Mutating a minibinder against an Imm33 domain protein

The target was an immunity protein Imm33 domain-containing protein from Paraburkholderia.

Target sequence: MSRENHPDDAMRTVCARFGATFAGCDMSLKVGISRNVGEGVRPIHGIRLEPEGDTCGWYIWAGEFRDDLDFFVPLHAAHLHQWAPLVVPYLGLARGWRFLITETYEDVWLDPQPPF

Starting binder: GRLLIVNFLSSENLNSFTSPKLIREMAKDPEVRRELLEALREAEEAGFPEESLEPFSFFPYRRTEDGKTVYVVVFDSIKGLKEFIELYERYRNQ

Modelled complex:
Amino acid sequence: MSRENHPDDAMRTVCARFGATFAGCDMSLKVGISRNVGEGVRPIHGIRLEPEGDTCGWYIWAGEFRDDLDFFVPLHAAHLHQWAPLVVPYLGLARGWRFLITETYEDVWLDPQPPF
Amino acid sequence: GRLLIVNFLSSENLNSFTSPKLIREMAKDPEVRRELLEALREAEEAGFPEESLEPFSFFPYRRTEDGKTVYVVVFDSIKGLKEFIELYERYRNQ
Repeated sequence: MSRENHPDDAMRTVCARFGATFAGCDMSLKVGISRNVGEGVRPIHGIRLEPEGDTCGWYIWAGEFRDDLDFFVPLHAAHLHQWAPLVVPYLGLARGWRFLITETYEDVWLDPQPPF
Repeated sequence: GRLLIVNFLSSENLNSFTSPKLIREMAKDPEVRRELLEALREAEEAGFPEESLEPFSFFPYRRTEDGKTVYVVVFDSIKGLKEFIELYERYRNQ
């Protein structure tokens, strides 16, 4: 067992728990995230799509999805440690994987079709 | 094929959410209604709490399992599940 927490350890643990290949996440890249995630709204959803430009492919939202043009705003993934730490362990999942989580509920599955 | 998965949850920050589009989709499938009513019966037999001491919550979502759509309703009390079912029936009758 490592004597220090490696940044990837939590992400690898989630991937192993759900039988998913570990892809990792460059935390200097951006996610698309809805503002209500930082306001404590639950559940939190995520889907990882094909990366584009400066994104890692993650789109993250809370509660009901809305198809407004400004629903997702860009956020550097590293800022999730402060803004929405609950999602960080799931960011190592590969393209096509989704999560739905709260503080006490967790579901992770392969489903590349975005709900949007 | 559909699978209704229900789970007991408690979260102080979770509001009950509806997804009108999702609930209308669920309402088109008569098997979903039967599964919701059976889930309520099973929760009552298993002794789920009638009410939560915290704000109750429920949320529906859709996922895929083995190429088939699965609807999941997560709830933390019998009252929460009953309230979801009442909302579901409202949309079913629209």

Every structure and binding effect described here was computed by a prediction model, not measured in a laboratory.

Trial 1. The mutations L9Y/F17R/F59K were disfavored by the calculation, and the model could no longer place the binder with confidence. The binder's Phe59, in its second strand, had rested against target Pro43, Leu100, Thr102 and Tyr105. Its loop residue Phe17 had met target Arg42 and Gly63, while Leu9, in the first strand, only grazed target Thr104. A lysine on a largely nonpolar patch and an arginine beside another arginine were both plausible liabilities, though the trial could not separate them.

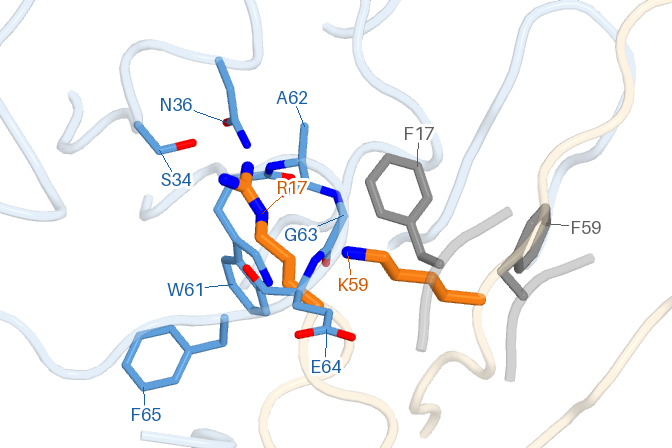
F59K and F17R near target Trp61, Gly63, Glu64 and Phe65, with old side chains in gray, new ones in orange and target residues in blue. Here and below, any dashes link polar atoms that lie close in one sampled model; only those that persist from model to model count as bonds in the text.

Trial 2. N7E/V74G came out behind the starting design in the prediction, with no reliable binding arrangement. The binder's Asn7, in the first strand, had made no lasting contact, but its Val74, in the third, had leaned on target Tyr105. Glycine has no side chain to offer that ring, which may have contributed to the loss.

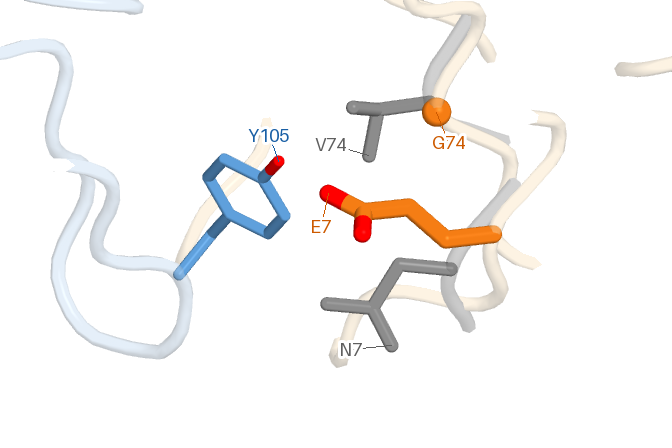
N7E and V74G, shown with target Tyr105.

Trial 3. L14P was expected to enhance affinity, and it became the best design so far. Leucine at this binder loop position had lain against target Arg42, whereas proline only brushed it, so added contact here did not explain the gain. Proline restricts the backbone, and it may have held the loop in a shape that suited the complex.

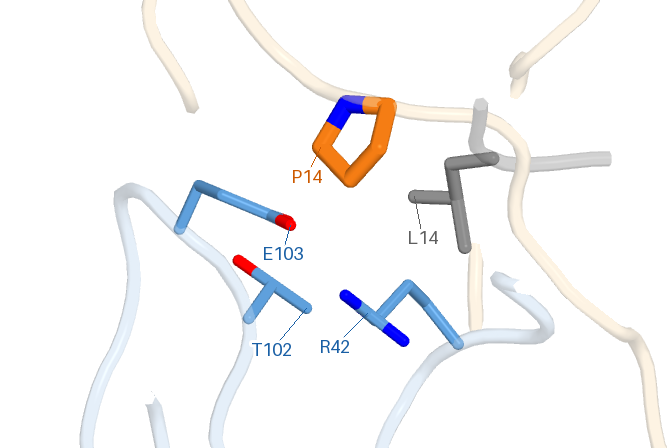
L14P near target Arg42, Thr102 and Glu103.

Trial 4. S10G/N13T/R63E was predicted to destabilize the complex greatly relative to the L14P design, leaving the binder's position uncertain. In the binder's loop, Ser10 had scarcely reached target Thr104, and Asn13 had no steady partner. Its Arg63, in the second strand, had formed a salt bridge with target Asp107 and lain against Trp109. Glutamate would set one negative charge beside another, making it the likeliest, though unproven, cause.

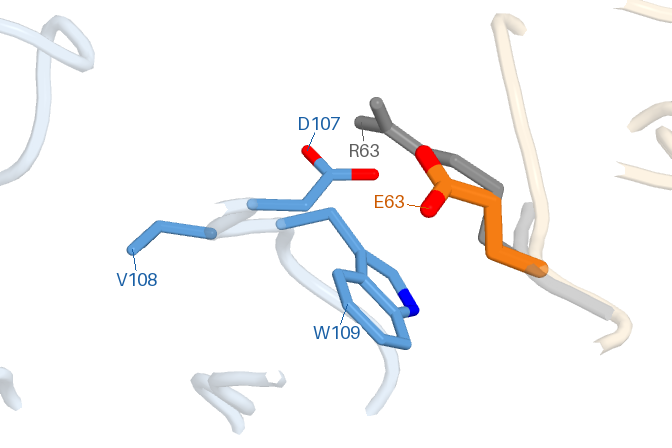
R63E with target Asp107, Val108 and Trp109.

Trial 5. R63W, on its own, was far inferior by the score and gave no trustworthy model of the complex. Tryptophan could in principle stack with target Trp109, but it has no positive charge for Asp107. The result suggested that a large aromatic surface could not replace arginine's combination of a long, flexible arm and a charged tip.

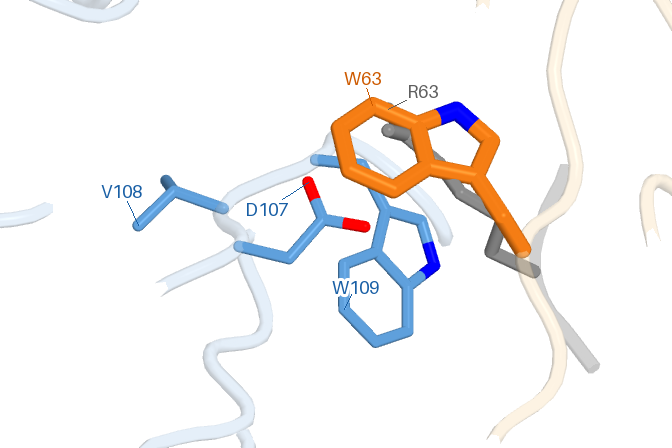
R63W beside target Asp107, Val108 and Trp109.

Trial 6. With P14Q/S16Q/Y61K, the design fell far behind in the prediction and lacked a settled position on the target. The binder's Pro14 and Ser16 had only skimmed target Arg42. Its Tyr61, in the second strand, had nestled among target Leu100, Tyr105, Asp107 and Trp109, hydrogen bonding to Tyr105 and Asp107. Lysine might pair with the aspartate but would leave the ring's space poorly filled. The helpful proline was also removed, so the blame could not be assigned.

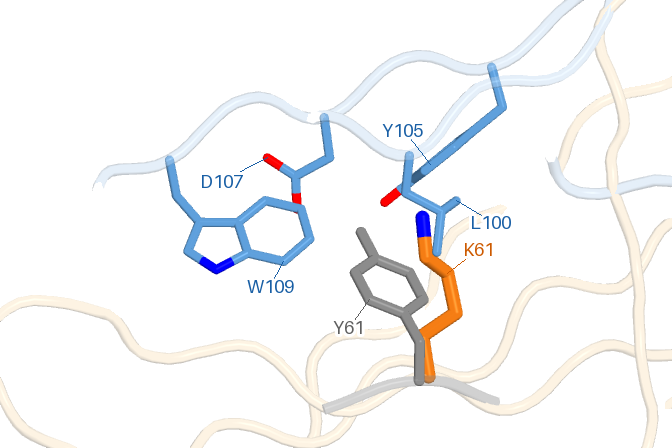
Y61K among target Leu100, Tyr105, Asp107 and Trp109.

Trial 7. K21N was expected to reduce affinity sharply, and the model lost confidence in where the binder sat. Lys21, in the binder's first helix, had made no steady contact with the target, so the contacts did not explain this result. A change in helix stability or overall charge was possible, as was simple fragility of the prediction.

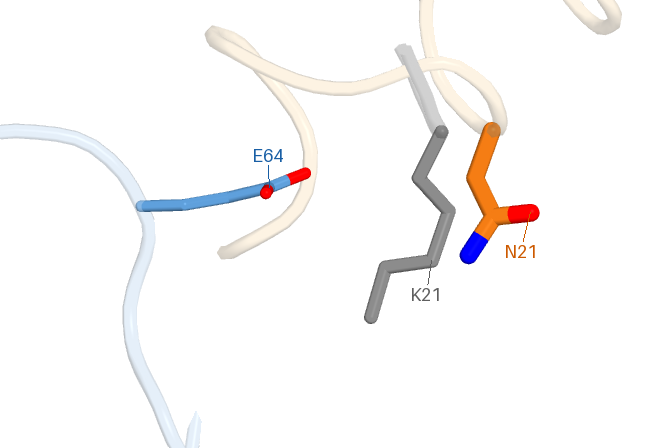
K21N, shown with target Glu64.

Trial 8. The calculation strongly disfavored L9F/K21T and found no convincing placement. The binder's Leu9 had made only glancing contact with target Thr104, and a bulkier ring might have crowded that edge. Replacing the binder's Lys21 had already been costly by itself, however, so phenylalanine was not necessarily responsible.

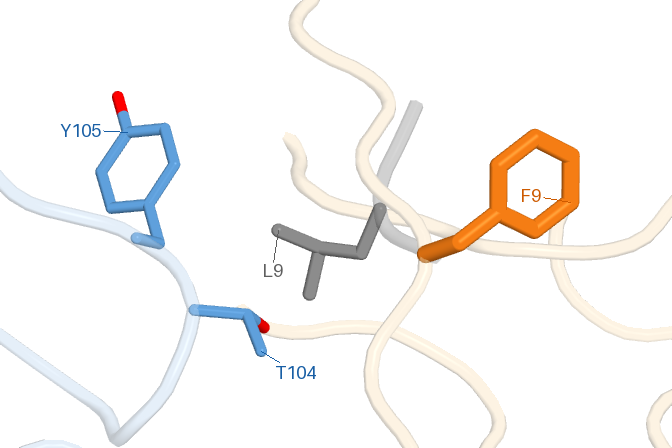
L9F near target Thr104 and Tyr105.

Trial 9. The single mutation Y61V was predicted to destabilize the complex severely, and the interface became uncertain. Valine suits a strand and is hydrophobic, but it is too short to cover target Leu100, Tyr105 and Trp109 as tyrosine had. It also lacks a hydroxyl for hydrogen bonding near target Asp107. This isolated change showed that the binder's Tyr61 mattered, without distinguishing the value of its ring from that of its hydroxyl.

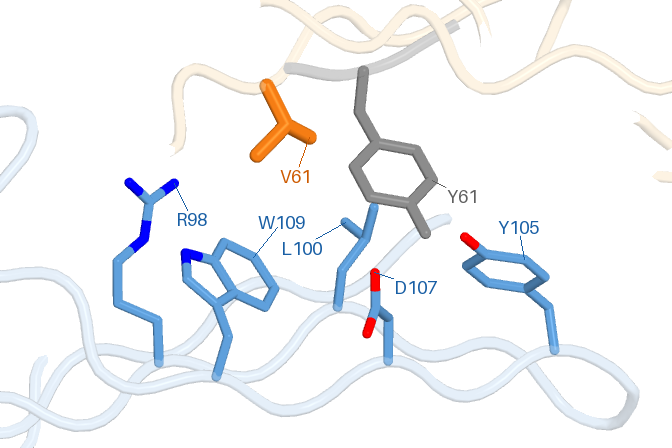
Y61V with target Arg98, Leu100, Tyr105, Asp107 and Trp109.

Trial 10. N13E/S19R/F59K proved far inferior by the score, with no dependable docking. The binder's Asn13 had no regular partner, but its Ser19, in the first helix, had hydrogen bonded to target Glu64. Arginine offered a complementary charge, yet may have been too long for that close contact. Any benefit could also have been masked by again putting lysine on the nonpolar patch around target Pro43 and Leu100.

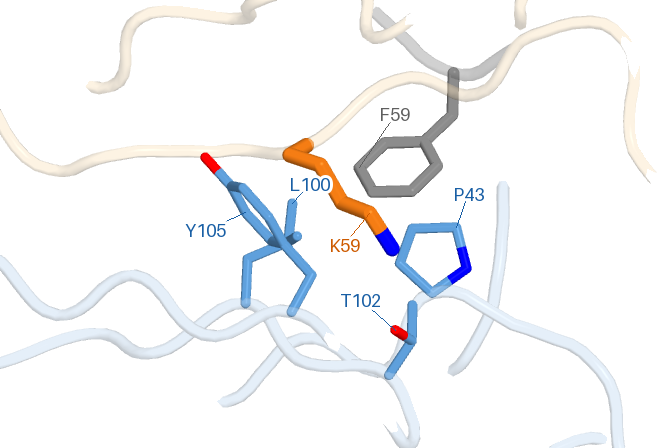
F59K with target Pro43, Leu100, Thr102 and Tyr105.

Trial 11. V74G, now alone, came out far behind the best design so far in the prediction, and the binder could not be located reliably. This isolated one half of the pair from trial 2. Removing the binder's valine took away a hydrophobic contact with target Tyr105, and glycine's flexibility may also have loosened the binder's own sheet.

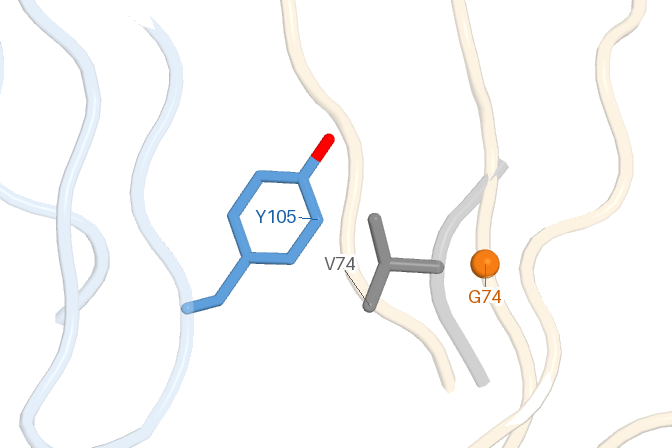
V74G next to target Tyr105.

Trial 12. F59T/R63D/V74W was expected to reduce affinity greatly, and no well-defined complex emerged. All three binder positions had touched the target. Threonine offered less cover for target Pro43 and Leu100, aspartate would face the like charge of target Asp107, and tryptophan might overfill the space valine had occupied beside target Tyr105. Any of these could have been enough.

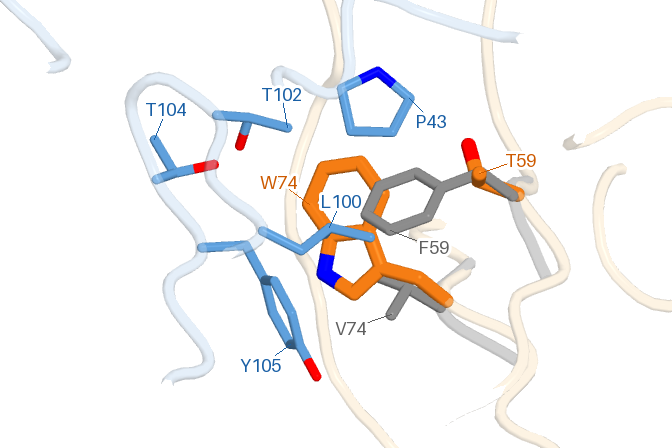
F59T and V74W near target Pro43, Leu100, Thr102 and Tyr105.

Trial 13. S16T/F17I/Y61M was heavily disfavored by the calculation, which left the binding arrangement in doubt. The binder's Ser16 had been marginal, while its Phe17 lay against target Gly63 and Glu64 in the best design so far. Both replacements for aromatic residues stayed hydrophobic but gave up a flat ring. Methionine also could not reproduce tyrosine's hydrogen bonds to target Tyr105 and Asp107, consistent with the loss seen for valine.

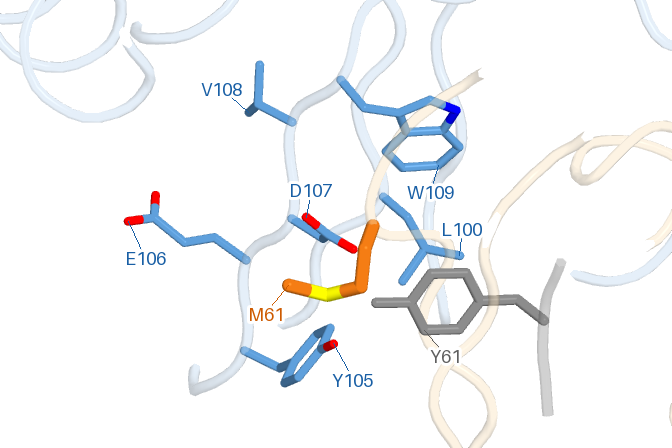
Y61M among target Leu100, Tyr105, Asp107 and Trp109.

Trial 14. L9F/F17Y/F59L was predicted to destabilize the complex markedly, with no credible placement of the binder. These were chemically modest changes: a ring near target Thr104, an added hydroxyl near target Gly63 and Glu64, and a smaller hydrophobe over target Pro43 and Leu100. The loss hinted that shape mattered as well as hydrophobicity, although no single mutation was isolated.

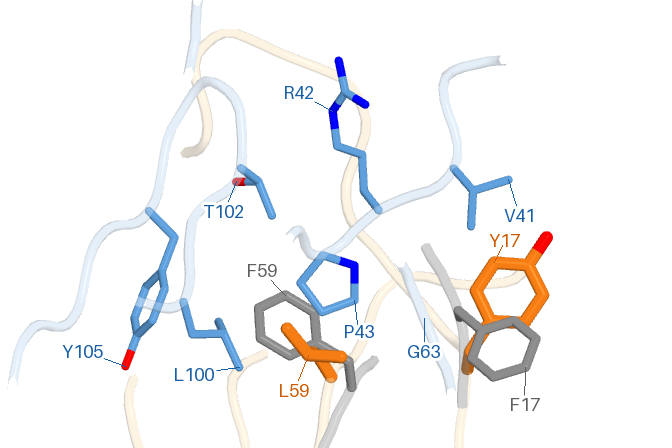
F17Y and F59L with target Arg42, Pro43, Gly63, Leu100 and Tyr105.

Trial 15. N7L/P14N/R63L finished far behind in the prediction, again without a reliable interface. The binder's Asn7 had no steady contact to lose, but asparagine at position 14 removed the loop's proline. Leucine at position 63 might still touch target Trp109, yet could form no salt bridge with Asp107, a shortcoming shared by the earlier replacements there.

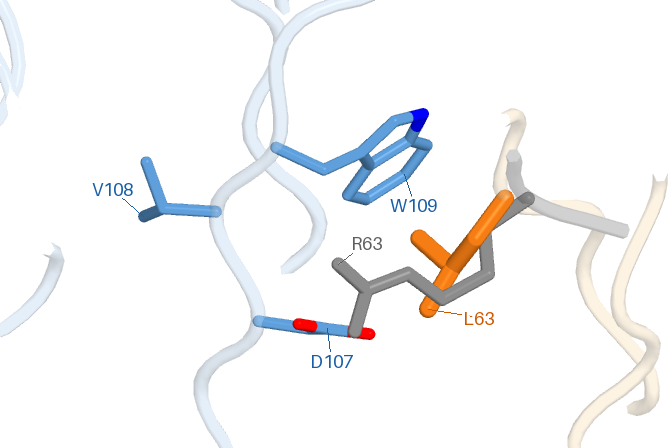
R63L beside target Asp107, Val108 and Trp109.

Trial 16. L53D/P60M/E65V was superior by the score and was carried forward alongside L14P. None of these binder positions made steady target contact before or after, and the hydrogen bond from binder Thr64 to target Asp111 was lost, so the contacts did not account for the gain. Positions 60 and 65 lie in the second strand, where methionine and valine may have supported the sheet better than proline and glutamate. Aspartate may have suited the loop at position 53, but individual contributions remained unknown.

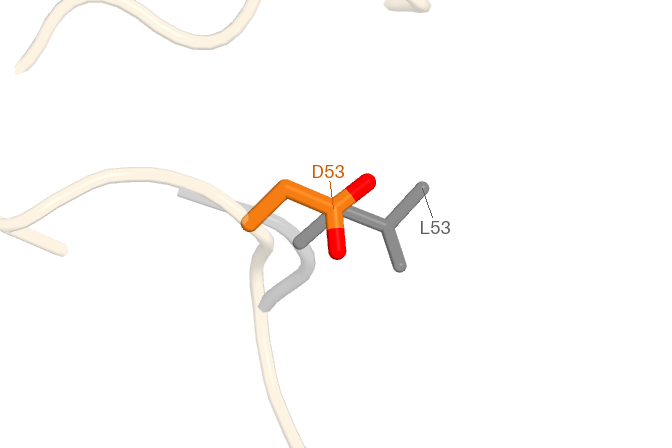
L53D, with no target residue close enough to be drawn.

Trial 17. M26L/F58W was expected to enhance affinity greatly, and both mutations joined the best design so far. Neither position, in the binder's first helix and second strand respectively, held a steady target contact before or after. Nevertheless, the binder shifted on the target. Its Leu3 gained contact with target Thr104, its Phe17 reached target Pro115, and its Ser19 made a backbone hydrogen bond to target Glu64. The pair may have reshaped the binder's internal packing, though neither could be credited alone.

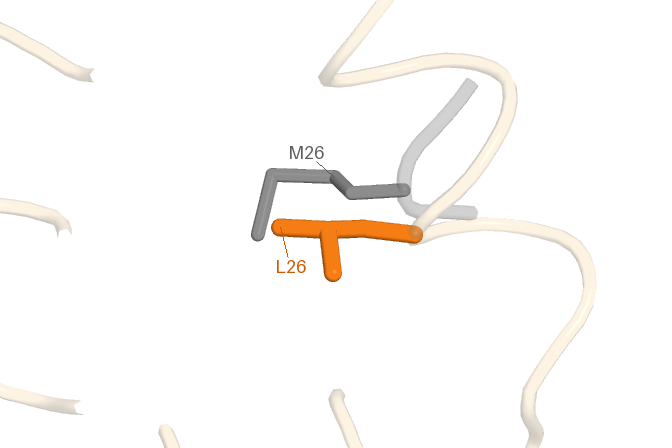
M26L, with no target residue near enough to appear.

Trial 18. S19D/Y61S was far inferior by the score to this improved design, and its placement was unresolved. The binder's Ser19 had hydrogen bonded to target Glu64 through both backbone and side chain, and aspartate would probably repel that glutamate. Serine at position 61 kept a hydroxyl but lacked the ring that had spanned target Leu100, Tyr105 and Trp109 and extended toward Asp107. Either change could have contributed.

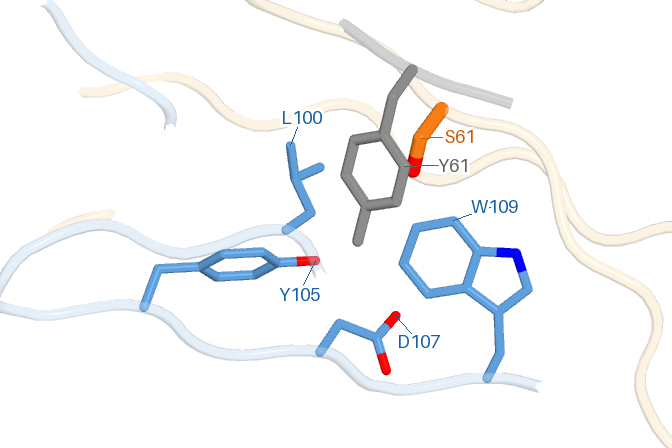
Y61S with target Leu100, Tyr105, Asp107 and Trp109.

Trial 19. The calculation strongly disfavored F17I/E54K/R63M and gave no secure model of the complex. The binder's Phe17 had by now settled against target Phe65 and Pro115, and its loop residue Glu54 hydrogen bonded to target Thr104. Its Arg63 bonded to the backbone of target Val108 as well as pairing with Asp107. Losing a ring, a hydrogen bond acceptor and a positive charge together probably disturbed several parts of the interface.

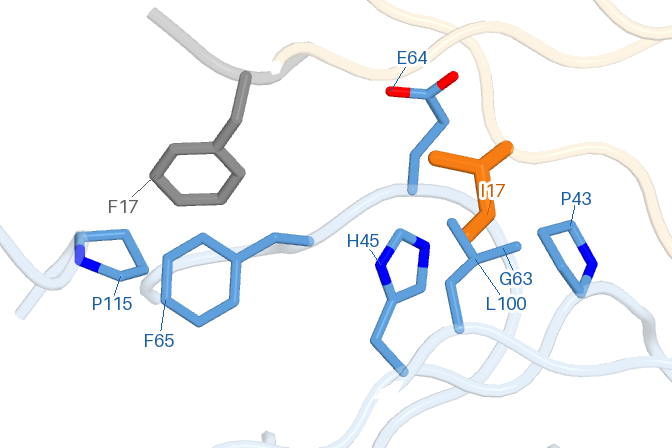
F17I near target Gly63, Glu64, Phe65 and Pro115.

The best design overall came from trial 17 and carried L14P/M26L/L53D/F58W/P60M/E65V. It came out far ahead of the start in the prediction, with a confidently modelled interface.

Final binder: GRLLIVNFLSSENPNSFTSPKLIRELAKDPEVRRELLEALREAEEAGFPEESDEPFSWFMYRRTVDGKTVYVVVFDSIKGLKEFIELYERYRNQ

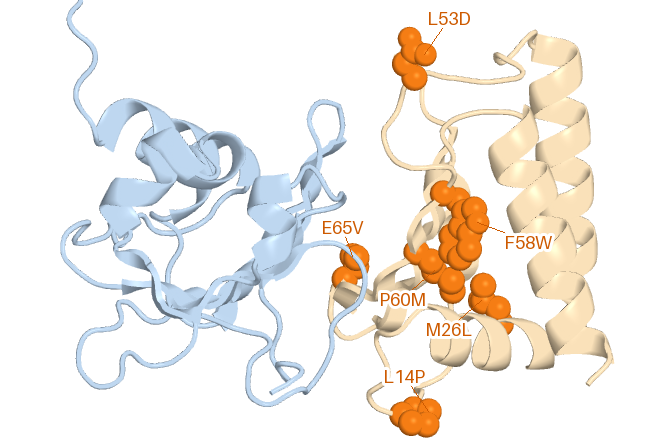
The whole final complex, with the target in pale blue, the binder in pale orange and side chains that differ from the start as orange spheres.

Against this target, the predictions favored a binder strand presenting Phe59, Tyr61 and Arg63. Phenylalanine covered target Pro43, Leu100, Thr102 and Tyr105. Tyrosine supplied a ring and hydrogen bonds among target Leu100, Tyr105, Asp107 and Trp109, and arginine supplied a long, positive side chain for target Asp107 and Trp109. The binder's compact, hydrophobic Val74 joined its Leu3 and Ile5 around target Tyr105. Single mutations supported Tyr61, Arg63 and Val74, whereas the case for Phe59 rested on contacts and combined changes.

Around that center, the favored design kept an aromatic Phe17 for target Phe65 and Pro115, a small hydrogen-bonding Ser19 for target Glu64, and an acceptor, Glu54, for target Thr104. The predictions argued against shrinking the central side chains, putting charge on the nonpolar patch, or placing acids opposite target Asp107 and Glu64. They also favored keeping the binder's Lys21, for reasons the contacts left unclear. All the predicted gains came from preserving the central residues while changing positions at the edge of the interface or away from it.